# Redesigning a nanobody against ADP-ribosylation/crystallin J1

Target, bacterial ADP-ribosylation/crystallin J1: MTAIRPKTTVLYRPIGRKELDLIAESGFLAFPPRLPGQPIFYPVLNESYATQIARDWNTNDAASGFVGFVTRFRVRSAFLARYEVKTVGGSAHQEYWIPAEDLDEFNQNLDGPIEVIAEFLPRGRSA

Starting nanobody: EVQLQASGGGLVQAGGSLRLSCAASRSLSDFFLLGWYRQAPGKQRELVASISYDGGTNYPDSVKGRFAISRDNAENTVYLQMNSLKPEDTAVYYCNTRKDFTPDFWGQGTQVTVSS

Modelled complex:
């Protein structure tokens, strides 16, 4: 076995149904382009952050189809070195801000597939 | 479906202060994150302040200690207090809300110009 393995960073992203469908259309190899007026793509560093959003926020959002998924993926660390980590809110709310114009290059720096590691539905569906 | 109205920009001398306001068409409790961003000509849009659903605030080093974000849930309004302004703070300032990572919402910007 020969391992030429550039250093990678594990990142996460909470998503809804529509974004999952687009990721699936890519063969789980790429995030979709940002919509007009959407200048930033937000991958996050903490699984707990992505889980919180998918579980507590995506599930209450019609635009997400009332469902949340947590994705996990690896990105070449050398690419990420261009960007600073941003903390937005509590200390576990760490993310990168990838300009929309850099998203194609971000996708080219994914190492392996985008994985869906959790799914959440709205709670209290007895009614 | 969210409308955001930013106001309060203007011309100010270096060292001066301004307060920006962003009125939202919905309850601020609907969003996990509220933020102020700025964009100077030829530059990418950057965050200058954020406040999360639980009240946590964050600032980049370039404005930390000079800018303060706050919110008034009764008035559905987010504020940015900007003190000790510098010419490099000159930009269009935008407010933004995020419910989750599916499309966030942006207001129209307000121009801040800091003369030396």
């Amino acid at each position: 076995m020969t391992a030429i393995r550039p250093k990678t960073t594990v990142l996460y992203r909470p998503i809804g149904r529509k974004e999952l469908d687009l990721i699936a259309e890519s063969g789980f190899l790429a995030f979709p382009p940002r919509l007009p007026g959407q200048p930033i793509f937000y991958p996050v560093l903490n699984e707990s952050y992505a889980t919180q959003i998918a579980r507590d926020w995506n599930t209450n959002d019609a635009a997400s189809g009332f469902v949340g998924f947590v994705t996990r993926f690896r990105v070449r660390s050398a690419f990420l070195a261009r960007y600073e980590v941003k903390t937005v809110g509590g200390s576990a709310h760490q993310e990168y801000w990838i300009p929309a114009e850099d998203l194609d290059e971000f996708n080219q720096n994914l190492d392996g597939p985008i994985e869906v590691i959790a799914e959440f539905l709205p709670r209290g569906r007895s009614a | 479906e969210v409308q955001l109205q930013a106001s309060g920009g203007g011309l100010v001398q270096a060292g001066g202060s301004l307060r920006l306001s962003c009125a939202a068409s919905r309850s601020l409790s609907d969003f996990f994150l509220l933020g102020w961003y700025r964009q100077a000509p030829g530059k990418q849009r950057e965050l200058v302040a954020s406040i999360s659903y639980d009240g946590g605030t964050n600032y980049p080093d370039s404005v930390k200690g000079r800018f303060a974000i706050s919110r008034d849930n009764a008035e559905n309004t987010v504020y940015l207090q900007m003190n000790s302004l510098k010419p490099e703070d000159t930009a269009v300032y935008y407010c933004n809300t995020r419910k989750d990572f599916t499309p966030d919402f942006w207001g129209q910007g307000t121009q801040v110009t800091v003369s030396s």

The site includes the target's helical Tyr49, Ile53 and Trp57, and loops bearing Gln38, Tyr42, Asp61 and Val88. The nanobody meets it with all three binding loops (CDRs) and some framework. Numbering is sequential along each chain.

Every structure and outcome here comes from computation, not measurement. Changes are always in the binder and are judged against the baseline, the best design so far.

## Trial 1

What would you expect leucine in place of Phe32 and isoleucine in place of Asn58 to do to binding?

Prediction: Probably weaken it greatly. Binder Phe32 rests against target Tyr49, Ile53 and Trp57, while binder Asn58 hydrogen-bonds to the target backbone at Thr87 and Gly89, which isoleucine's side chain cannot do. The variant has no reliable pose, and either change could be responsible.

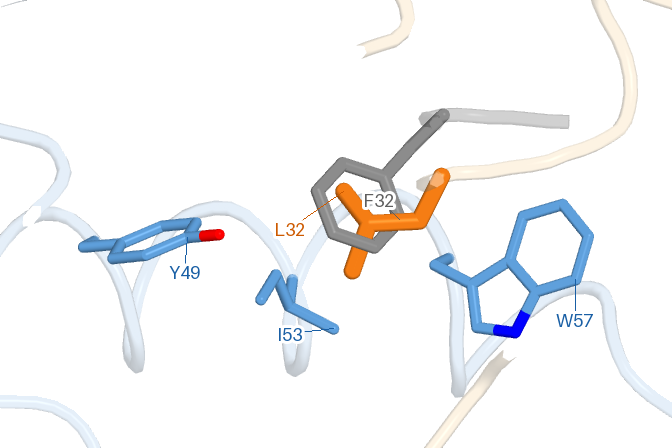
Leucine (orange) in place of Phe32 (gray), with target Tyr49, Ile53 and Trp57 (blue). The close-ups each come from a single predicted structure, whose polar contacts are dashed; the discussion ignores those that don't recur across predictions.

## Trial 2

Does the variant with asparagine in place of Leu33 and lysine in place of Asp100 lose affinity?

Prediction: Yes, heavily, and its placement is uncertain. In the baseline, Leu33 covers target Val88 and Asp100 hydrogen-bonds to target Ser64. Any attraction between lysine and nearby target Asp61 apparently cannot rescue the pair.

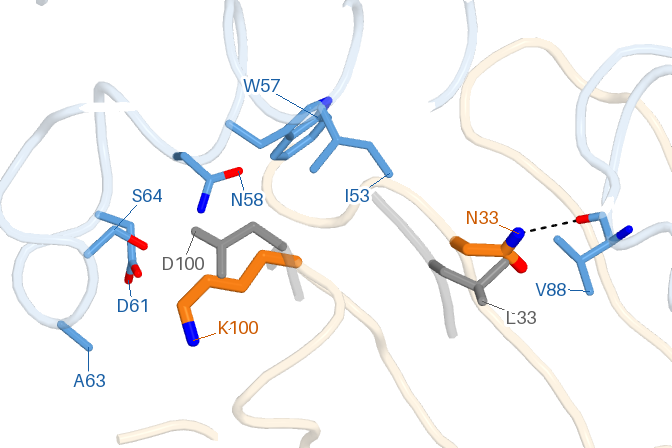
Lys100 and Asn33, with target Asp61, Ser64 and Val88.

## Trial 3

Suppose threonine goes in place of Phe31 and leucine in place of Phe32. Is that an upgrade?

Prediction: No, a large downgrade, without a dependable pose. Binder Phe31 only grazes target Trp57, so suspicion falls on losing the better-packed ring at 32, though that change is never tested alone.

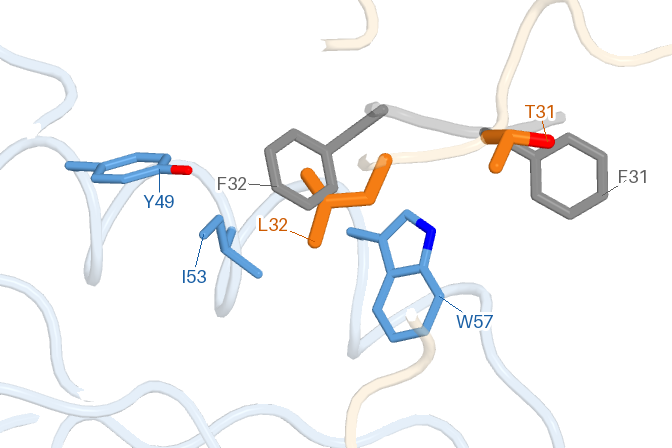
Leu32 and Thr31, with target Tyr49, Ile53 and Trp57.

## Trial 4

Do glutamate in place of Asp30 and histidine in place of Phe31 cost any binding?

Prediction: Yes, a great deal, and no clear pose emerges. Both original CDR1 residues merely brush target Trp57, so their contacts do not explain the loss.

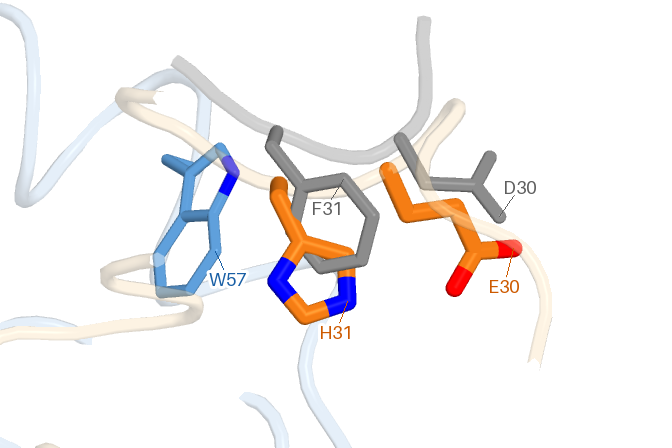
Glu30 and His31, with target Trp57.

## Trial 5

Would aspartate in place of Phe31, phenylalanine in place of Asn58 and alanine in place of Pro103 disrupt binding?

Prediction: Yes, severely. Binder Phe58 lies against target Gly89 and Gly90 but forfeits asparagine's hydrogen bonds, while Asp31 and Ala103 make little contact. Binder Tyr53 and Lys99 also lose hydrogen bonds, suggesting a wider disturbance.

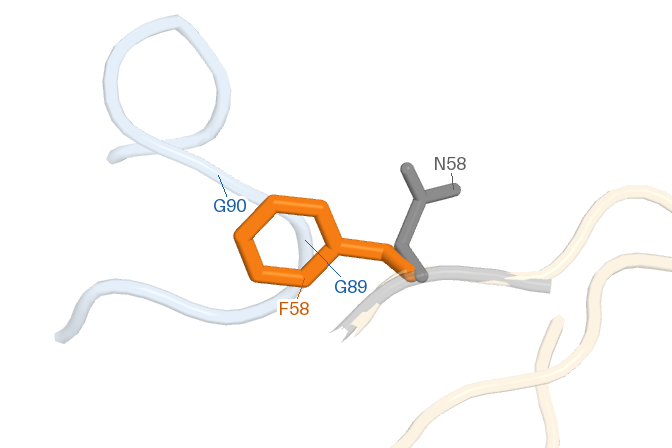
Phe58 with target Gly89 and Gly90, the old binder overlaid on the new pose.

## Trial 6

What should glutamate in place of Asp30 and serine in place of Gly56 do to binding?

Prediction: Probably weaken it sharply, leaving the pose unresolved. The original residues only skim target Trp57 and Gly89, respectively, so contacts offer no clear cause.

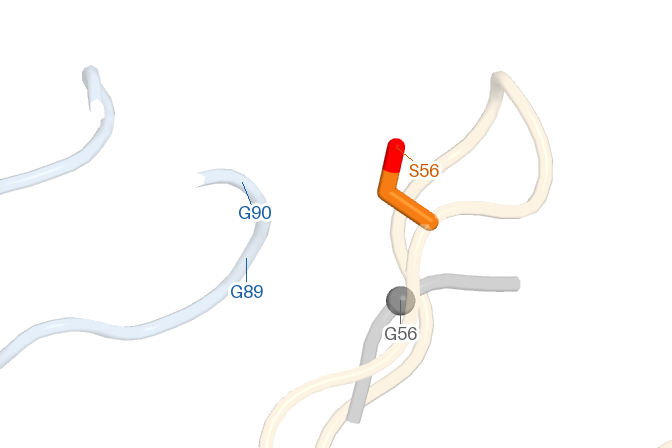
Ser56, with target Gly89 and Gly90.

## Trial 7

Is affinity lost with arginine in place of Ser50 and serine in place of both Asp100 and Thr102?

Prediction: Yes, affinity falls. Binder Arg50 reaches target Val88, and Ser100 hydrogen-bonds to target Asp61 and Ser64. However, position 100 loses its packing and position 102 its bond to target Ser64, which may outweigh those gains.

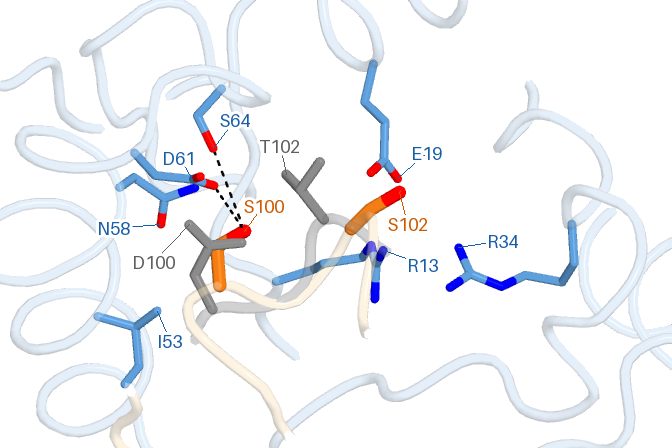
Ser100 and Ser102, with target Arg13, Asp61 and Ser64.

## Trial 8

Suppose methionine goes in place of Phe31 and isoleucine in place of Tyr53. Is binding upgraded?

Prediction: No, it drops steeply, with no trustworthy pose. Binder Tyr53 hydrogen-bonds to target Gln52 and leans on target Trp57. Isoleucine lacks both hydroxyl and ring, a plausible cause, although methionine may contribute.

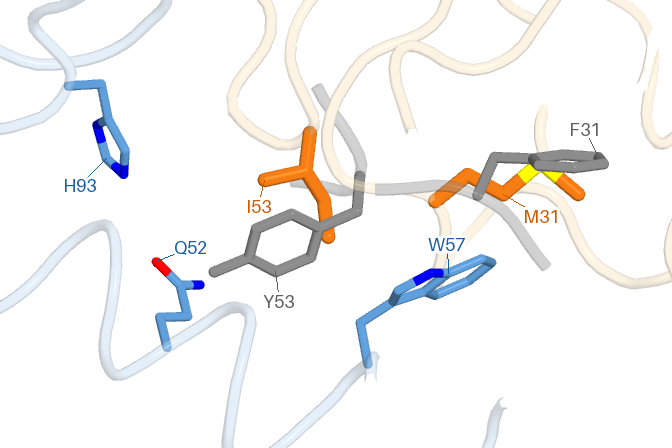
Ile53 and Met31, with target Gln52, Trp57 and His93.

## Trial 9

Is there a binding cost to methionine in place of Leu33 and tryptophan in place of Phe101?

Prediction: Yes, a large one, and the pose is uncertain. Binder Phe101 nestles among target Pro14, Tyr42, Val44, Tyr49 and Ile53. Tryptophan may overfill that pocket, or methionine may fit target Val88 poorly.

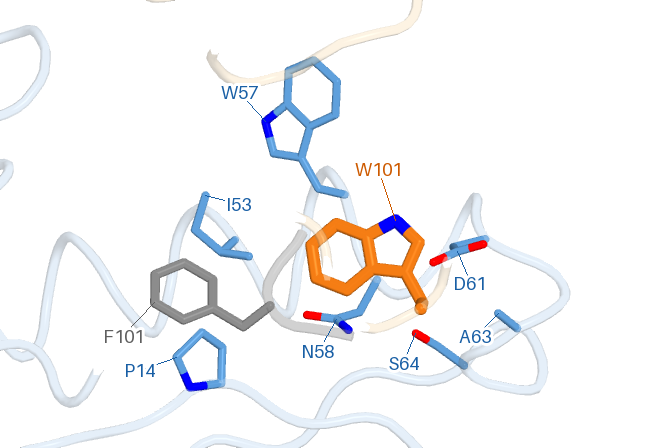
Trp101 overlaid on the earlier pose, with target Pro14, Ile53 and Trp57.

## Trial 10

Would serine in place of both Gly56 and Thr57, plus arginine in place of Asn58, disrupt binding?

Prediction: Yes, badly, with no convincing placement. This CDR2 stretch faces target Gly89. As in trials 1 and 5, losing the short asparagine's bonds to the target backbone may matter, but other changes always accompany it.

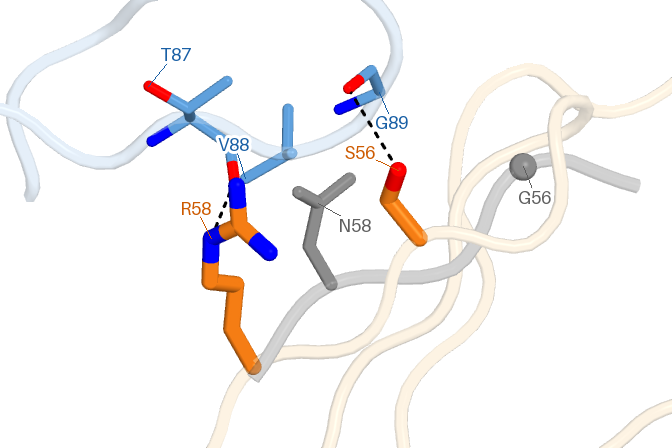
Arg58 and Ser56, with target Thr87, Val88 and Gly89.

## Trial 11

How would you expect isoleucine in place of Ser29 and histidine in place of Thr57 to affect binding?

Prediction: Probably weaken it. Both positions remain peripheral. Binder Lys99 gains a salt bridge to target Asp61 while Asp100 loses packing against target Trp57, leaving the cause unclear.

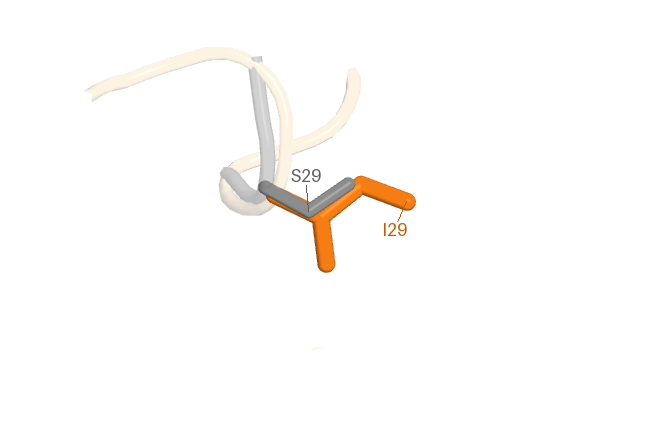
Isoleucine in place of Ser29, with no target residue close enough to draw.

## Trial 12

Does affinity fall with asparagine in place of Asp100, tryptophan in place of Pro103 and valine in place of Asp104?

Prediction: No, it rises, and all three CDR3 changes enter the baseline. Neutral Asn100 hydrogen-bonds to target Asp61, probably relieving charge repulsion. Trp103 packs against target Leu35 and Ala63, whereas proline makes little contact. Val104 gives up side-chain hydrogen bonds but keeps the backbone bond to target Gln38 and rests on target Tyr42. Their contributions cannot be separated.

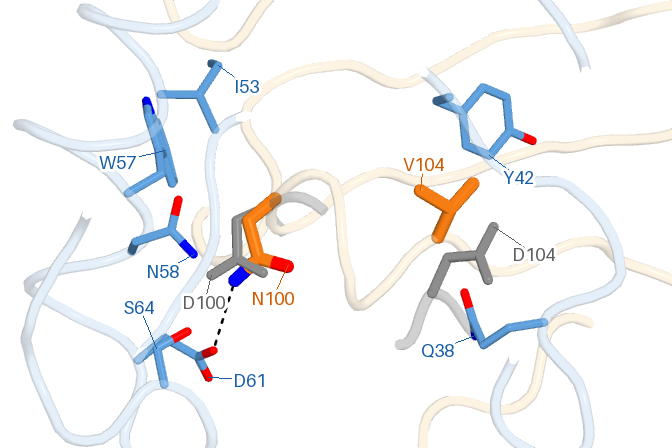
Asn100 and Val104, with target Gln38, Tyr42 and Asp61.

## Trial 13

Suppose leucine goes in place of Gly56 and tyrosine in place of Val104. Is that an upgrade?

Prediction: Yes, and both carry forward. Leu56 reaches target Gly89, where glycine has no steady contact. Tyr104 lies against target Gln38 and Tyr42 and hydrogen-bonds to the target's Ile40 backbone. Either added surface could help.

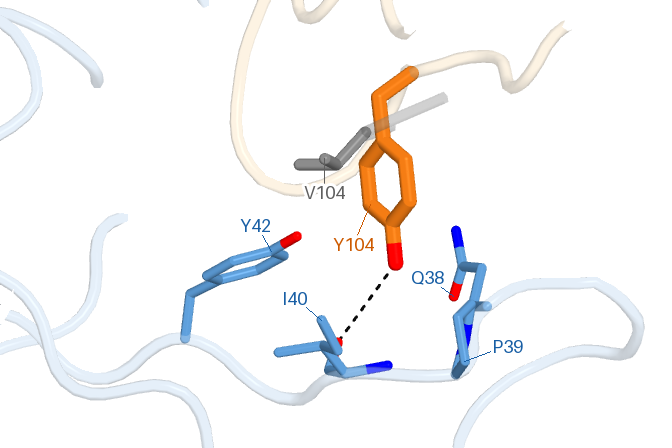
Tyr104, with target Gln38, Ile40 and Tyr42.

## Trial 14

Do leucine in place of Phe101 and valine in place of Tyr104 cost any binding?

Prediction: No, binding improves, making this the baseline. Leu101 keeps the backbone bond to target Arg13 and packing against target Pro14, Tyr42 and Tyr49, while Val104 recovers its earlier contacts. Binder Arg45 gains contacts with target Lys86 and Trp97, so the smaller side chains may let the nanobody settle differently.

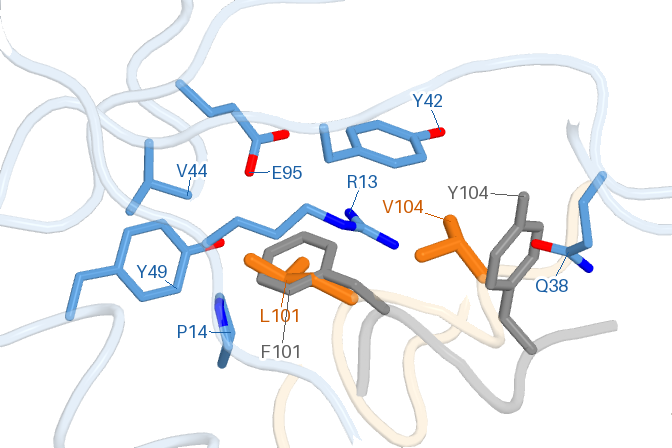
Leu101 and Val104, with target Arg13, Pro14, Gln38, Tyr42 and Tyr49.

## Trial 15

Would asparagine in place of Asp30 and leucine in place of Phe105 disrupt binding?

Prediction: Yes, it weakens. The two positions still only graze target Trp57 and Gln38, respectively. Binder Trp103 loses its packing against target Ala63, suggesting an indirect effect.

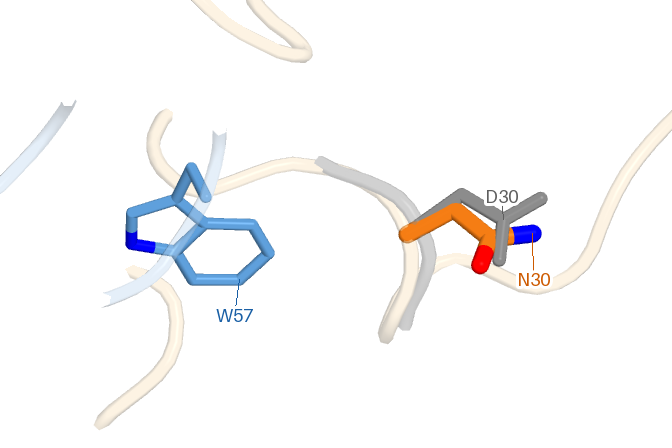
Asn30, with target Trp57.

## Trial 16

What, if anything, would tyrosine in place of Phe31 and tryptophan in place of Phe32 do to binding?

Prediction: Probably nothing, so the baseline stays. Tyr31 remains peripheral, while Trp32 keeps the contacts with target Tyr49, Ile53 and Trp57 and adds target His93. This patch seems to accept either aromatic ring.

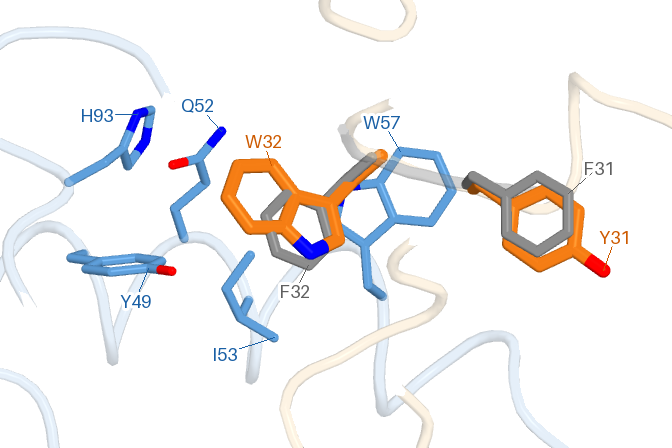
Trp32 and Tyr31, with target Tyr49, Ile53, Trp57 and His93.

## Trial 17

Does the variant with histidine in place of Asn100 and glutamate in place of Val104 lose affinity?

Prediction: Yes, despite new hydrogen bonds from His100 to target Ser64 and Glu104 to target Tyr42. Partly burying a charge may be costly, and binder Arg45 also loses its contacts.

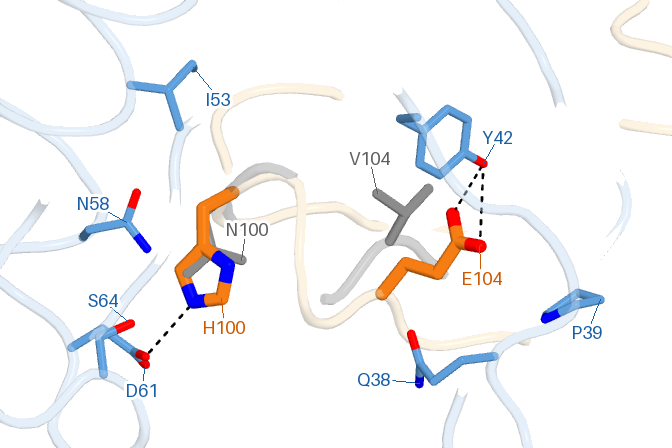
His100 and Glu104, with target Gln38, Tyr42, Asp61 and Ser64.

## Trial 18

Suppose glycine goes in place of Ser29 and isoleucine in place of Leu101. Is binding upgraded?

Prediction: No, downgraded. Ile101 adds packing against target Ile53 but loses the backbone bond to target Arg13, perhaps because it branches nearer the backbone. Gly29 remains peripheral but could loosen CDR1.

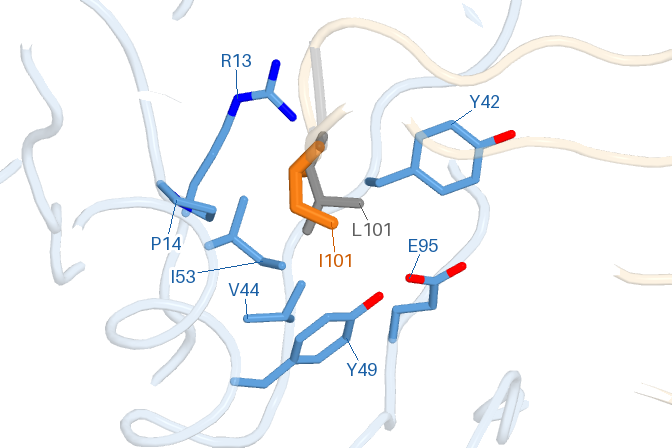
Ile101, with target Arg13, Pro14, Tyr42, Tyr49 and Ile53.

## What this target wants

The best design, from trial 14: EVQLQASGGGLVQAGGSLRLSCAASRSLSDFFLLGWYRQAPGKQRELVASISYDGLTNYPDSVKGRFAISRDNAENTVYLQMNSLKPEDTAVYYCNTRKNLTWVFWGQGTQVTVSS

It carries Leu56, Asn100, Leu101, Trp103 and Val104 and is predicted to bind far better than the start.

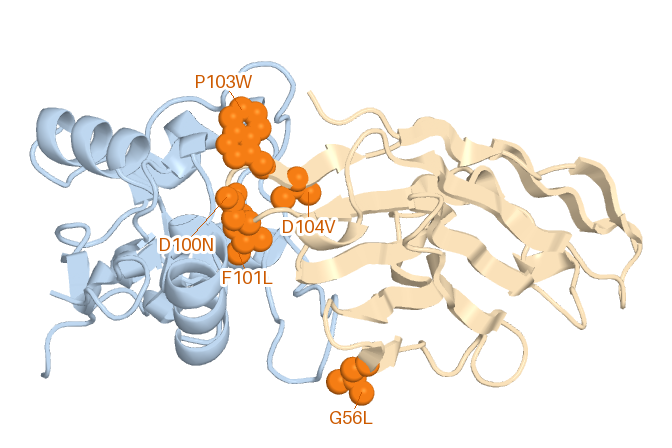
The final complex, target pale blue and binder pale orange, with changed side chains as orange spheres.

In CDR3, the predictions favor neutral asparagine at 100 beside target Asp61, leucine at 101 with its backbone bonded to target Arg13, tryptophan at 103 against target Leu35, and an uncharged residue at 104 on target Tyr42. Binder Arg98 and Lys99 supply salt bridges to target Glu95 and Asp61.

Elsewhere they favor aromatics at 32 and 53 against target Trp57, with Leu33, Leu56 and binder Asn58 along target Val88 and Gly89. They disfavor acids at 100 and 104, tryptophan or isoleucine at 101, leucine at 32, and replacing binder Asp30 or Asn58. Because every trial combines changes, each of these preferences is an inference.